The target was adenine phosphoribosyltransferase from sordariomyceta.

Target sequence: MLPTAPNFPGKDIDFRYVLNIAKQKGGLALCTSLLKSHFLGDWKKVDAVVTSETSGYVLASPLAMEIEIPLVLIAKGNKFPPPTVSVQRRMSYISSRILNASDKGRFEVDANVVRKGDSVVIVDDVLATGETLVAVLELLVKVGLQPEDISVMVAAEFPFHRGREKLWAHGFGRVAVQSLLVLDGQ

Starting minibinder sequence: SKLKEFNKEEIEELLKENFYAAIKAFQDGDKKRGKKIAKLGEKARENGYPPEDLNELAEEVNKFLEEEAQ

Predicted structure:
């Protein structure tokens, strides 16, 4: 069993503070450098960076540029010309009452930008409840990727929301998930 | 002096500390220090995490964290 210690007082850096660094001169470049250097795998074996709308785009785009590999975008609703692959997420009780099965619950990807046998890294800013991540993972499996070829890197994780348990419950317990900060609360 | 050897778990923990310290120093206004700490992590990765680079990174990270605790 690997020892896990809490991160340093996570209350000094919350989700807003991580994205807020991008407002400062040089801040996005620092974030990009840190994401690039902290991925525990080998970028040379990664075929693409995958990210979902919207905040994930902020971190993933400069990273994909810096590493010089394709950026695969997952969008809500009908944003891509066919052919696309899509999933509709099962919504929580509250979400289903509000969304009324709208396009806001549907994720899609261009079927031509990721292929069977690809190894990919999903990059996002936060892992909290895991609902978004499960939808992204289901979409990638539907396109033909295997869970063992998918890695996840998030800037911050909030274990209070039990996002990893959500992944396990949906069959994604063997997907490698790397969190750069592990934060209390929220 | 004597270099510490880092196992896998210790490397992963140091990388989390590296990430925190670089961002925190930068956000607190010491942008040069934040960039220096980030570059030490980048160097360690580029070289495959040799003890020399990990010890240099750890020294700078620990120095920052000790100052933060005061």
């Amino acid at each position: 069993m690997l020892p896990t210690a809490p991160n340093f007082p996570g209350k000094d850096i919350d989700f807003r503070y991580v994205l807020n660094i991008a407002k400062q001169k040089g801040g996005l470049a620092l974030c990009t450098s840190l994401l690039k250097s902290h991925f525990l795998g080998d970028w040379k074996k990664v075929d693409a960076v995958v990210t979902s709308e919207t905040s994930g785009y902020v971190l993933a785009s400069p990273l994909a540029m810096e590493i010089e590999i394709p950026l695969v975008l997952i969008a809500k609703g009908n944003k891509f010309p066919p052919p696309t692959v899509s999933v509709q997420r099962r919504m929580s009780y509250i979400s289903s009452r509000i969304l009324n099965a709208s396009d806001k619950g549907r994720f899609e990807v261009d079927a031509n930008v990721v292929r069977k046998g690809d190894s990919v890294v999903i990059v996002d800013d936060v892992l909290a409840t895991g609902e978004t991540l499960v939808a992204v993972l289901e979409l990638l499996v539907k396109v033909g990727l295997q869970p063992e070829d998918i890695s996840v890197m998030v800037a911050a994780e909030f274990p209070f929301h039990r996002g990893r348990e959500k992944l396990w419950a949906h069959g994604f317990g063997r997907v490698a998930v790397q969190s750069l900060l592990v934060l209390d609360g929220q | 002096s004597k270099l510490k050897e880092f196992n896998k778990e210790e490397i992963e923990e140091l990388l989390k500390e590296n990430f925190y310290a670089a961002i925190k120093a930068f956000q607190d206004g010491d942008k040069k220090r934040g960039k220096k700490i980030a570059k030490l992590g980048e160097k360690a990765r580029e070289n495959g995490y040799p003890p020399e680079d990990l010890n240099e990174l750890a020294e700078e990270v620990n120095k920052f964290l000790e100052e933060e605790a005061q």

All structures and binding outcomes described here were computed, not measured in experiments.

The first step made the substitution Glu17→Gln in helix 1 of the binder, where the glutamate rested against target Phe8. Next to the starting design, the variant was predicted to bind about equally well. Gln17 held no steady contact, suggesting that the glutamate had gained little from the aromatic ring. The starting design remained the parent, the best design so far and the basis for the next step.

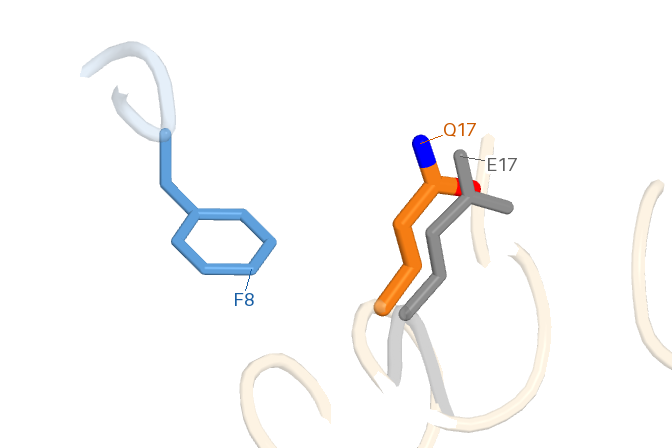
Glu17→Gln near target Phe8, with the old side chain in gray, the new one in orange and the target in blue. Here and below, any dashes link polar atoms that lie close in one sampled model; some don't hold up in repeat predictions, and the text doesn't count them.

Step 2 combined Leu15→Thr and Lys24→Ser in helix 1 with Glu42→Ala and Arg45→Trp in helix 2. Leu15 had contacted target His38, Lys24 had touched target Asp12, and Glu42 had grazed target Ser33 and Ser37. Arg45 had lain against target Ser37 and hydrogen-bonded to the target backbone at Phe39 and Gly41. The prediction flagged a large affinity loss, and the set was discarded. The variant could not be placed reliably on the target, and no single substitution could be blamed.

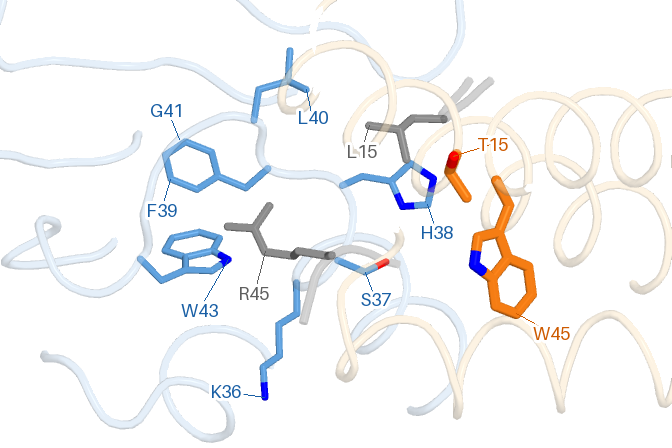
Arg45→Trp and Leu15→Thr laid onto the parent's pose, with target Lys36 through Gly41 and Trp43.

Step 3 introduced Lys16→Arg and Asn18→Lys in helix 1, Tyr49→Phe in a loop and Asn62→Gln in helix 3. Lys16 had skimmed target Ser179 through Val182, Asn18 had hydrogen-bonded to target His38, Tyr49 had brushed target Ser37, and Asn62 had no stable partner. Predicted affinity was classed as improved, and the variant became the parent. Arg16 now lay against target Ser179 and Leu180, and Phe49 against target Leu40, while Gln62 stayed free. Lys18 touched target Leu34 and hydrogen-bonded to its backbone and to target Ser37. Among other shifts, binder Glu42 gained a hydrogen bond to target Ser33, and binder Leu15 lost one to target His38. Both polar and nonpolar contacts may have helped, but this step did not separate their contributions.

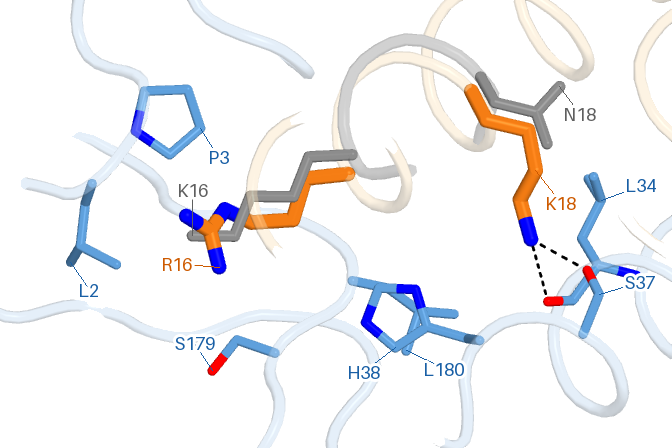
Lys16→Arg and Asn18→Lys with target Leu34, Ser37, His38, Ser179 and Leu180.

Step 4 made Leu15→Val, Phe19→Gln and Tyr20→Asn in helix 1, with Lys31→His in helix 2. Leu15 had touched target His38 and Leu40, and Phe19 had nestled among target Val18, Leu34, Leu180 and Leu181. Tyr20 had met target Ile13, and Lys31 had hydrogen-bonded to target Gln24. In the model, these substitutions appeared to leave the binder far worse at binding, and they were dropped. No dependable bound arrangement emerged. Replacing aromatic rings with polar amides over a hydrophobic surface was a plausible cause, though it was not tested alone.

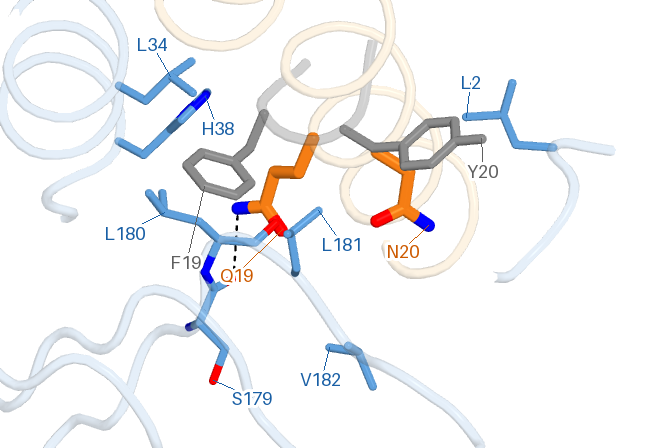
Phe19→Gln and Tyr20→Asn with target Leu34, His38, Leu180 and Leu181.

Step 5 tested Leu65→Phe in helix 3, where the parent's leucine had no persistent target contact. With this substitution, predicted binding got worse, so leucine stayed. Binder Phe65 and Glu17 both reached target Phe8, and binder Arg45 added a hydrogen bond to the backbone of target Lys36. These added contacts did not explain the loss.

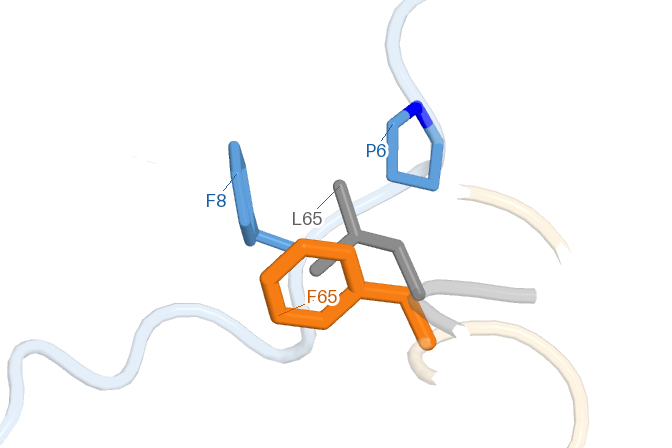
Leu65→Phe with target Pro6 and Phe8.

Step 6 made Phe26→Leu in helix 1, where the ring lay across target Ile21, Gln24, Gly26, Gly27 and Leu30. Compared with the parent, the variant was predicted to bind less well, and it was set aside. Of those partners, Leu26 kept only Gln24 and Leu30. Glycines leave the backbone exposed, and a broad, flat ring probably covered that surface better than a smaller, branched side chain.

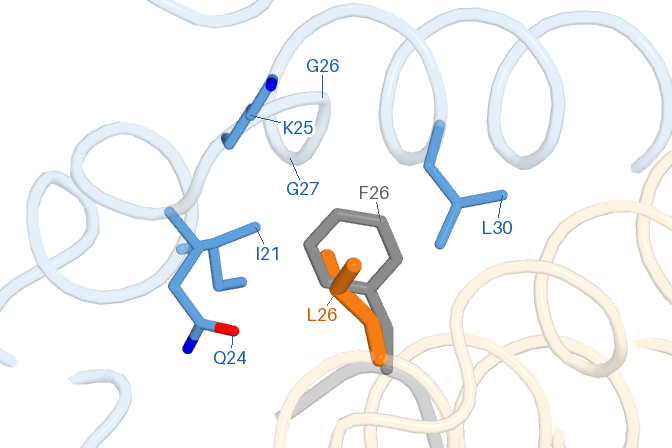
Phe26→Leu with target Ile21, Gln24, Gly26, Gly27 and Leu30.

Step 7 introduced Arg45→His in helix 2. The arginine had touched target Ser37 and Phe39 and hydrogen-bonded to the target backbone at Phe39 and Gly41. The computation flagged an affinity gain, and His45 was carried forward. It retained the Ser37 contact and the Phe39 hydrogen bond but added nothing, so the contacts alone did not account for the gain. A compact ring may have fitted beside this target loop while giving up less flexibility than arginine.

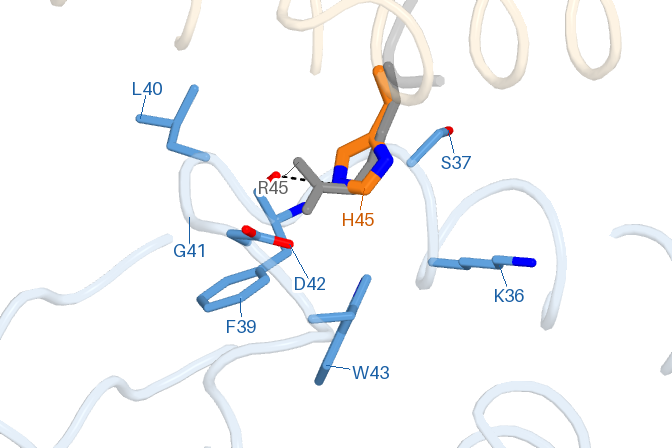
Arg45→His with target Ser37, Phe39, Gly41 and Trp43.

Step 8 tested Lys18→Glu in helix 1, where the lysine hydrogen-bonded to target Ser37 and the backbone of target Leu34. Modelled affinity was classed as severely compromised, and lysine was kept. Glu18 still touched Leu34 but formed neither bond. A carboxylate cannot donate a hydrogen bond to a backbone carbonyl, so the position probably needed a donor, which both lysine and the original asparagine supplied.

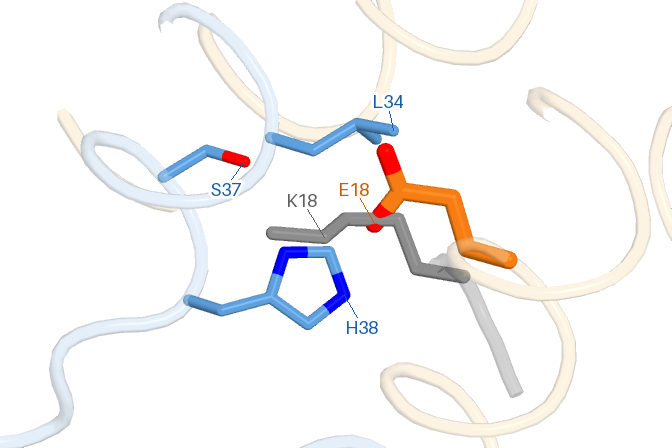
Lys18→Glu with target Leu34, Ser37 and His38.

Step 9 made Gln27→Lys in helix 1, where the glutamine leaned on target Ile21. In the model, the binder appeared no better or worse at binding, and the parent stood. Lys27 found no lasting partner, which suggested that this contact had contributed little.

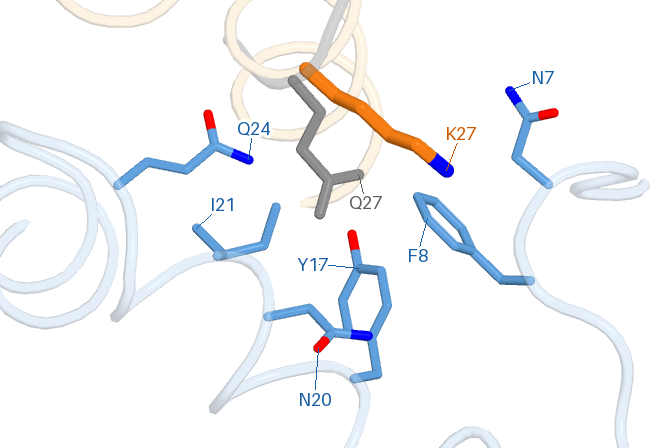
Gln27→Lys with target Tyr17, Asn20, Ile21 and Gln24.

Step 10 introduced Arg16→Ala in helix 1, where the arginine ran along target Ser179 and Leu180. Here, predicted binding got much worse, and arginine was retained. Ala16 only grazed target His38 and Leu180, and a new hydrogen bond from binder His45 to the backbone of target Gly41 did not compensate. A long side chain was probably needed to reach this stretch of the target, although the lost positive charge may also have mattered.

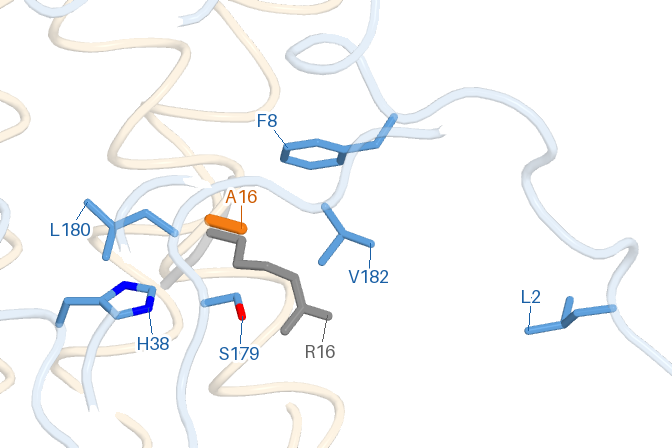
Arg16→Ala with target His38, Ser179, Leu180 and Val182.

Step 11 tested Lys31→Ser in helix 2, where the lysine hydrogen-bonded to the backbone of target Lys25. Next to the parent, the variant was expected to bind about as well, and it was not adopted. Ser31 made no steady contact. The lysine's bond was probably worth little, as is common when water can satisfy the same groups.

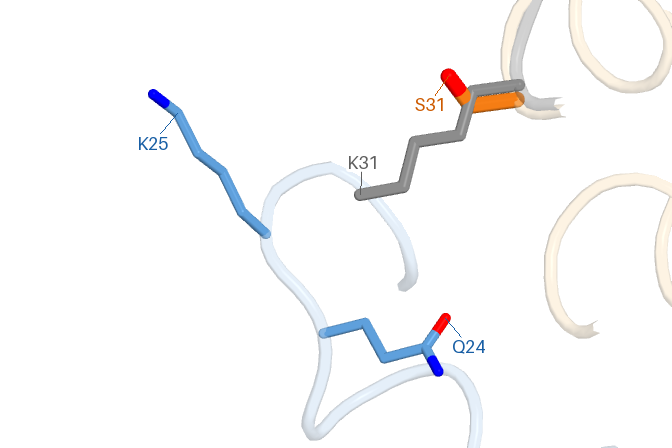
Lys31→Ser with target Gln24 and Lys25.

Step 12 made Gly34→Ala in helix 2, where the glycine scarcely reached target Leu30. The prediction pointed to an affinity gain, and the variant became the parent. The new methyl group sat against Leu30, probably filling a small hydrophobic gap, and alanine may also have steadied the helix. Elsewhere, binder Gln27 met target Tyr17 and binder His45 hydrogen-bonded to the backbone of target Gly41, while binder Ala38 lost contact with target Leu34.

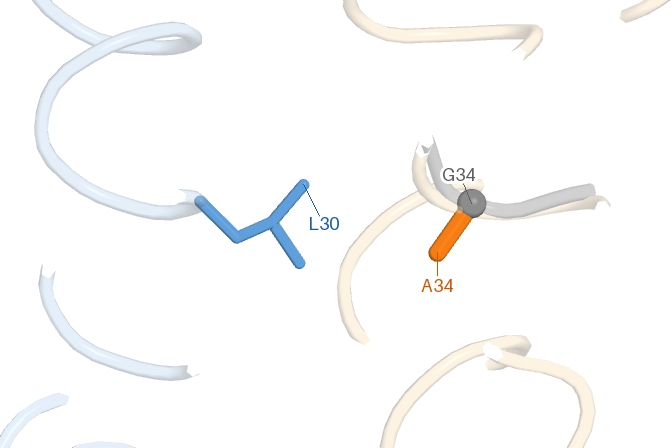
Gly34→Ala with target Leu30.

Step 13 introduced Lys31→Arg, replacing the helix 2 lysine that still bonded to the backbone of target Lys25. Computed affinity was classed as essentially unaltered, so lysine stayed. Arg31 kept that hydrogen bond and added one to target Gln24. Together with the serine result, this implied that hydrogen bonds from this position carried little weight.

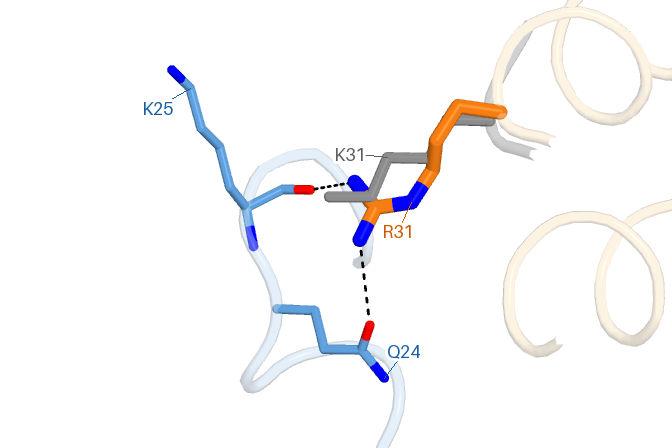
Lys31→Arg with target Gln24 and Lys25.

Step 14 tested Gln62→Asp in helix 3, at a position with no stable target contact. In the model, the substitution appeared to leave binding neither stronger nor weaker, and the parent was kept. Asp62 likewise had no partner, which probably explained the tolerance, although binder Arg16 lost its contact with target Leu180.

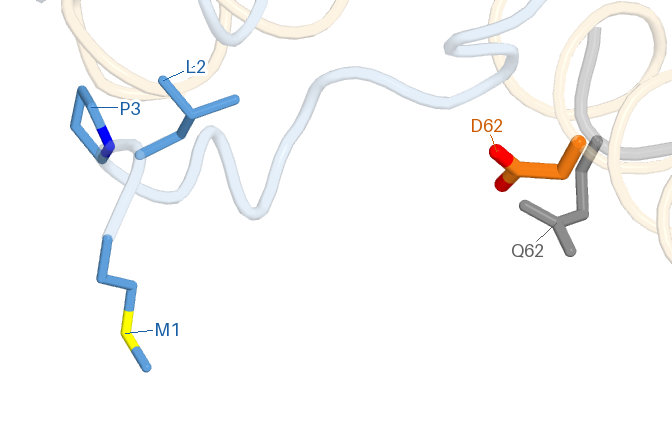
Gln62→Asp with target Met1, Leu2 and Pro3.

Step 15 made Glu17→Phe in helix 1, where the parent's glutamate had no consistent partner. Predicted binding stayed about where it was, and the substitution was not carried forward. Phe17 settled against target Pro3, Phe8 and Pro9, and binder Leu14 reached target Leu2. This N-terminal stretch of the target may have been too flexible to reward extra packing.

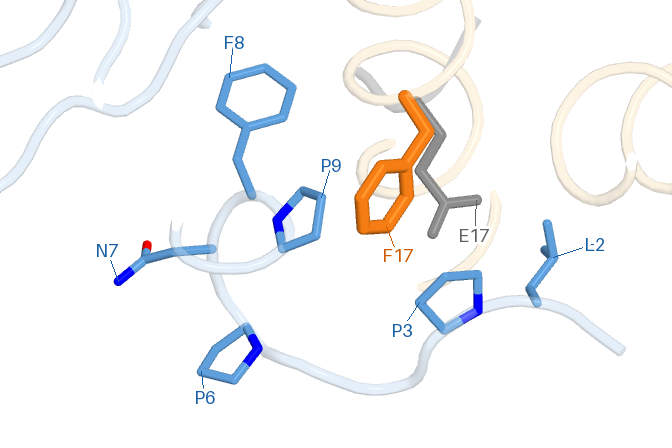
Glu17→Phe with target Leu2, Pro3, Phe8 and Pro9.

The best design was the one from step 12, which was predicted to bind far better than the starting design and had a confidently modelled interface. It carried Lys16→Arg, Asn18→Lys, Gly34→Ala, Arg45→His, Tyr49→Phe and Asn62→Gln.

Final sequence: SKLKEFNKEEIEELLREKFYAAIKAFQDGDKKRAKKIAKLGEKAHENGFPPEDLNELAEEVQKFLEEEAQ

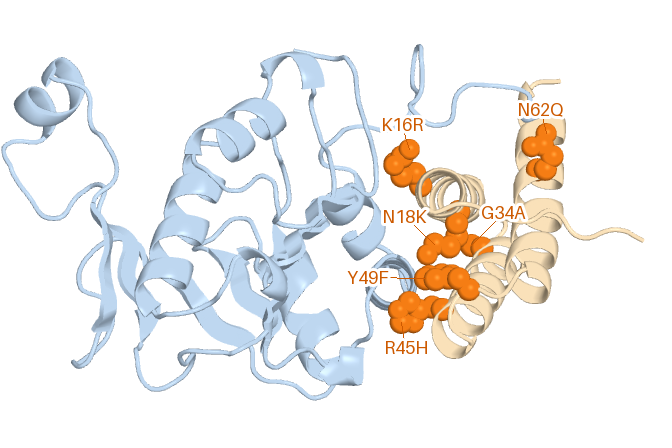
The final complex, with the target in pale blue, the binder in pale orange and the side chains that differ from the start as orange spheres.

Overall, the predictions favored a hydrophobic face on binder helix 1, with Phe19 against target Leu34, Leu180 and Leu181, Tyr20 against target Phe8 and Ile13, and Ile23 against target Tyr17, Ile21 and Leu34, although none of these positions was varied alone. Single substitutions supported an aromatic ring at binder position 26 over target Gly26, Gly27 and Leu30, and alanine rather than glycine at position 34. They also supported a long, basic side chain at position 16, a donor such as lysine at 18, and histidine over arginine at 45. Binder Phe49 added nonpolar contact with target Leu40, though its own contribution was not isolated. The predictions disfavored an acid at binder position 18, truncation at 16, leucine at 26, phenylalanine at 65, and both combinations that shortened Leu15, one of which also put polar amides at 19 and 20. The substitutions tried at binder positions 17, 27 and 31, and aspartate at 62, made little predicted difference, even when they added contacts.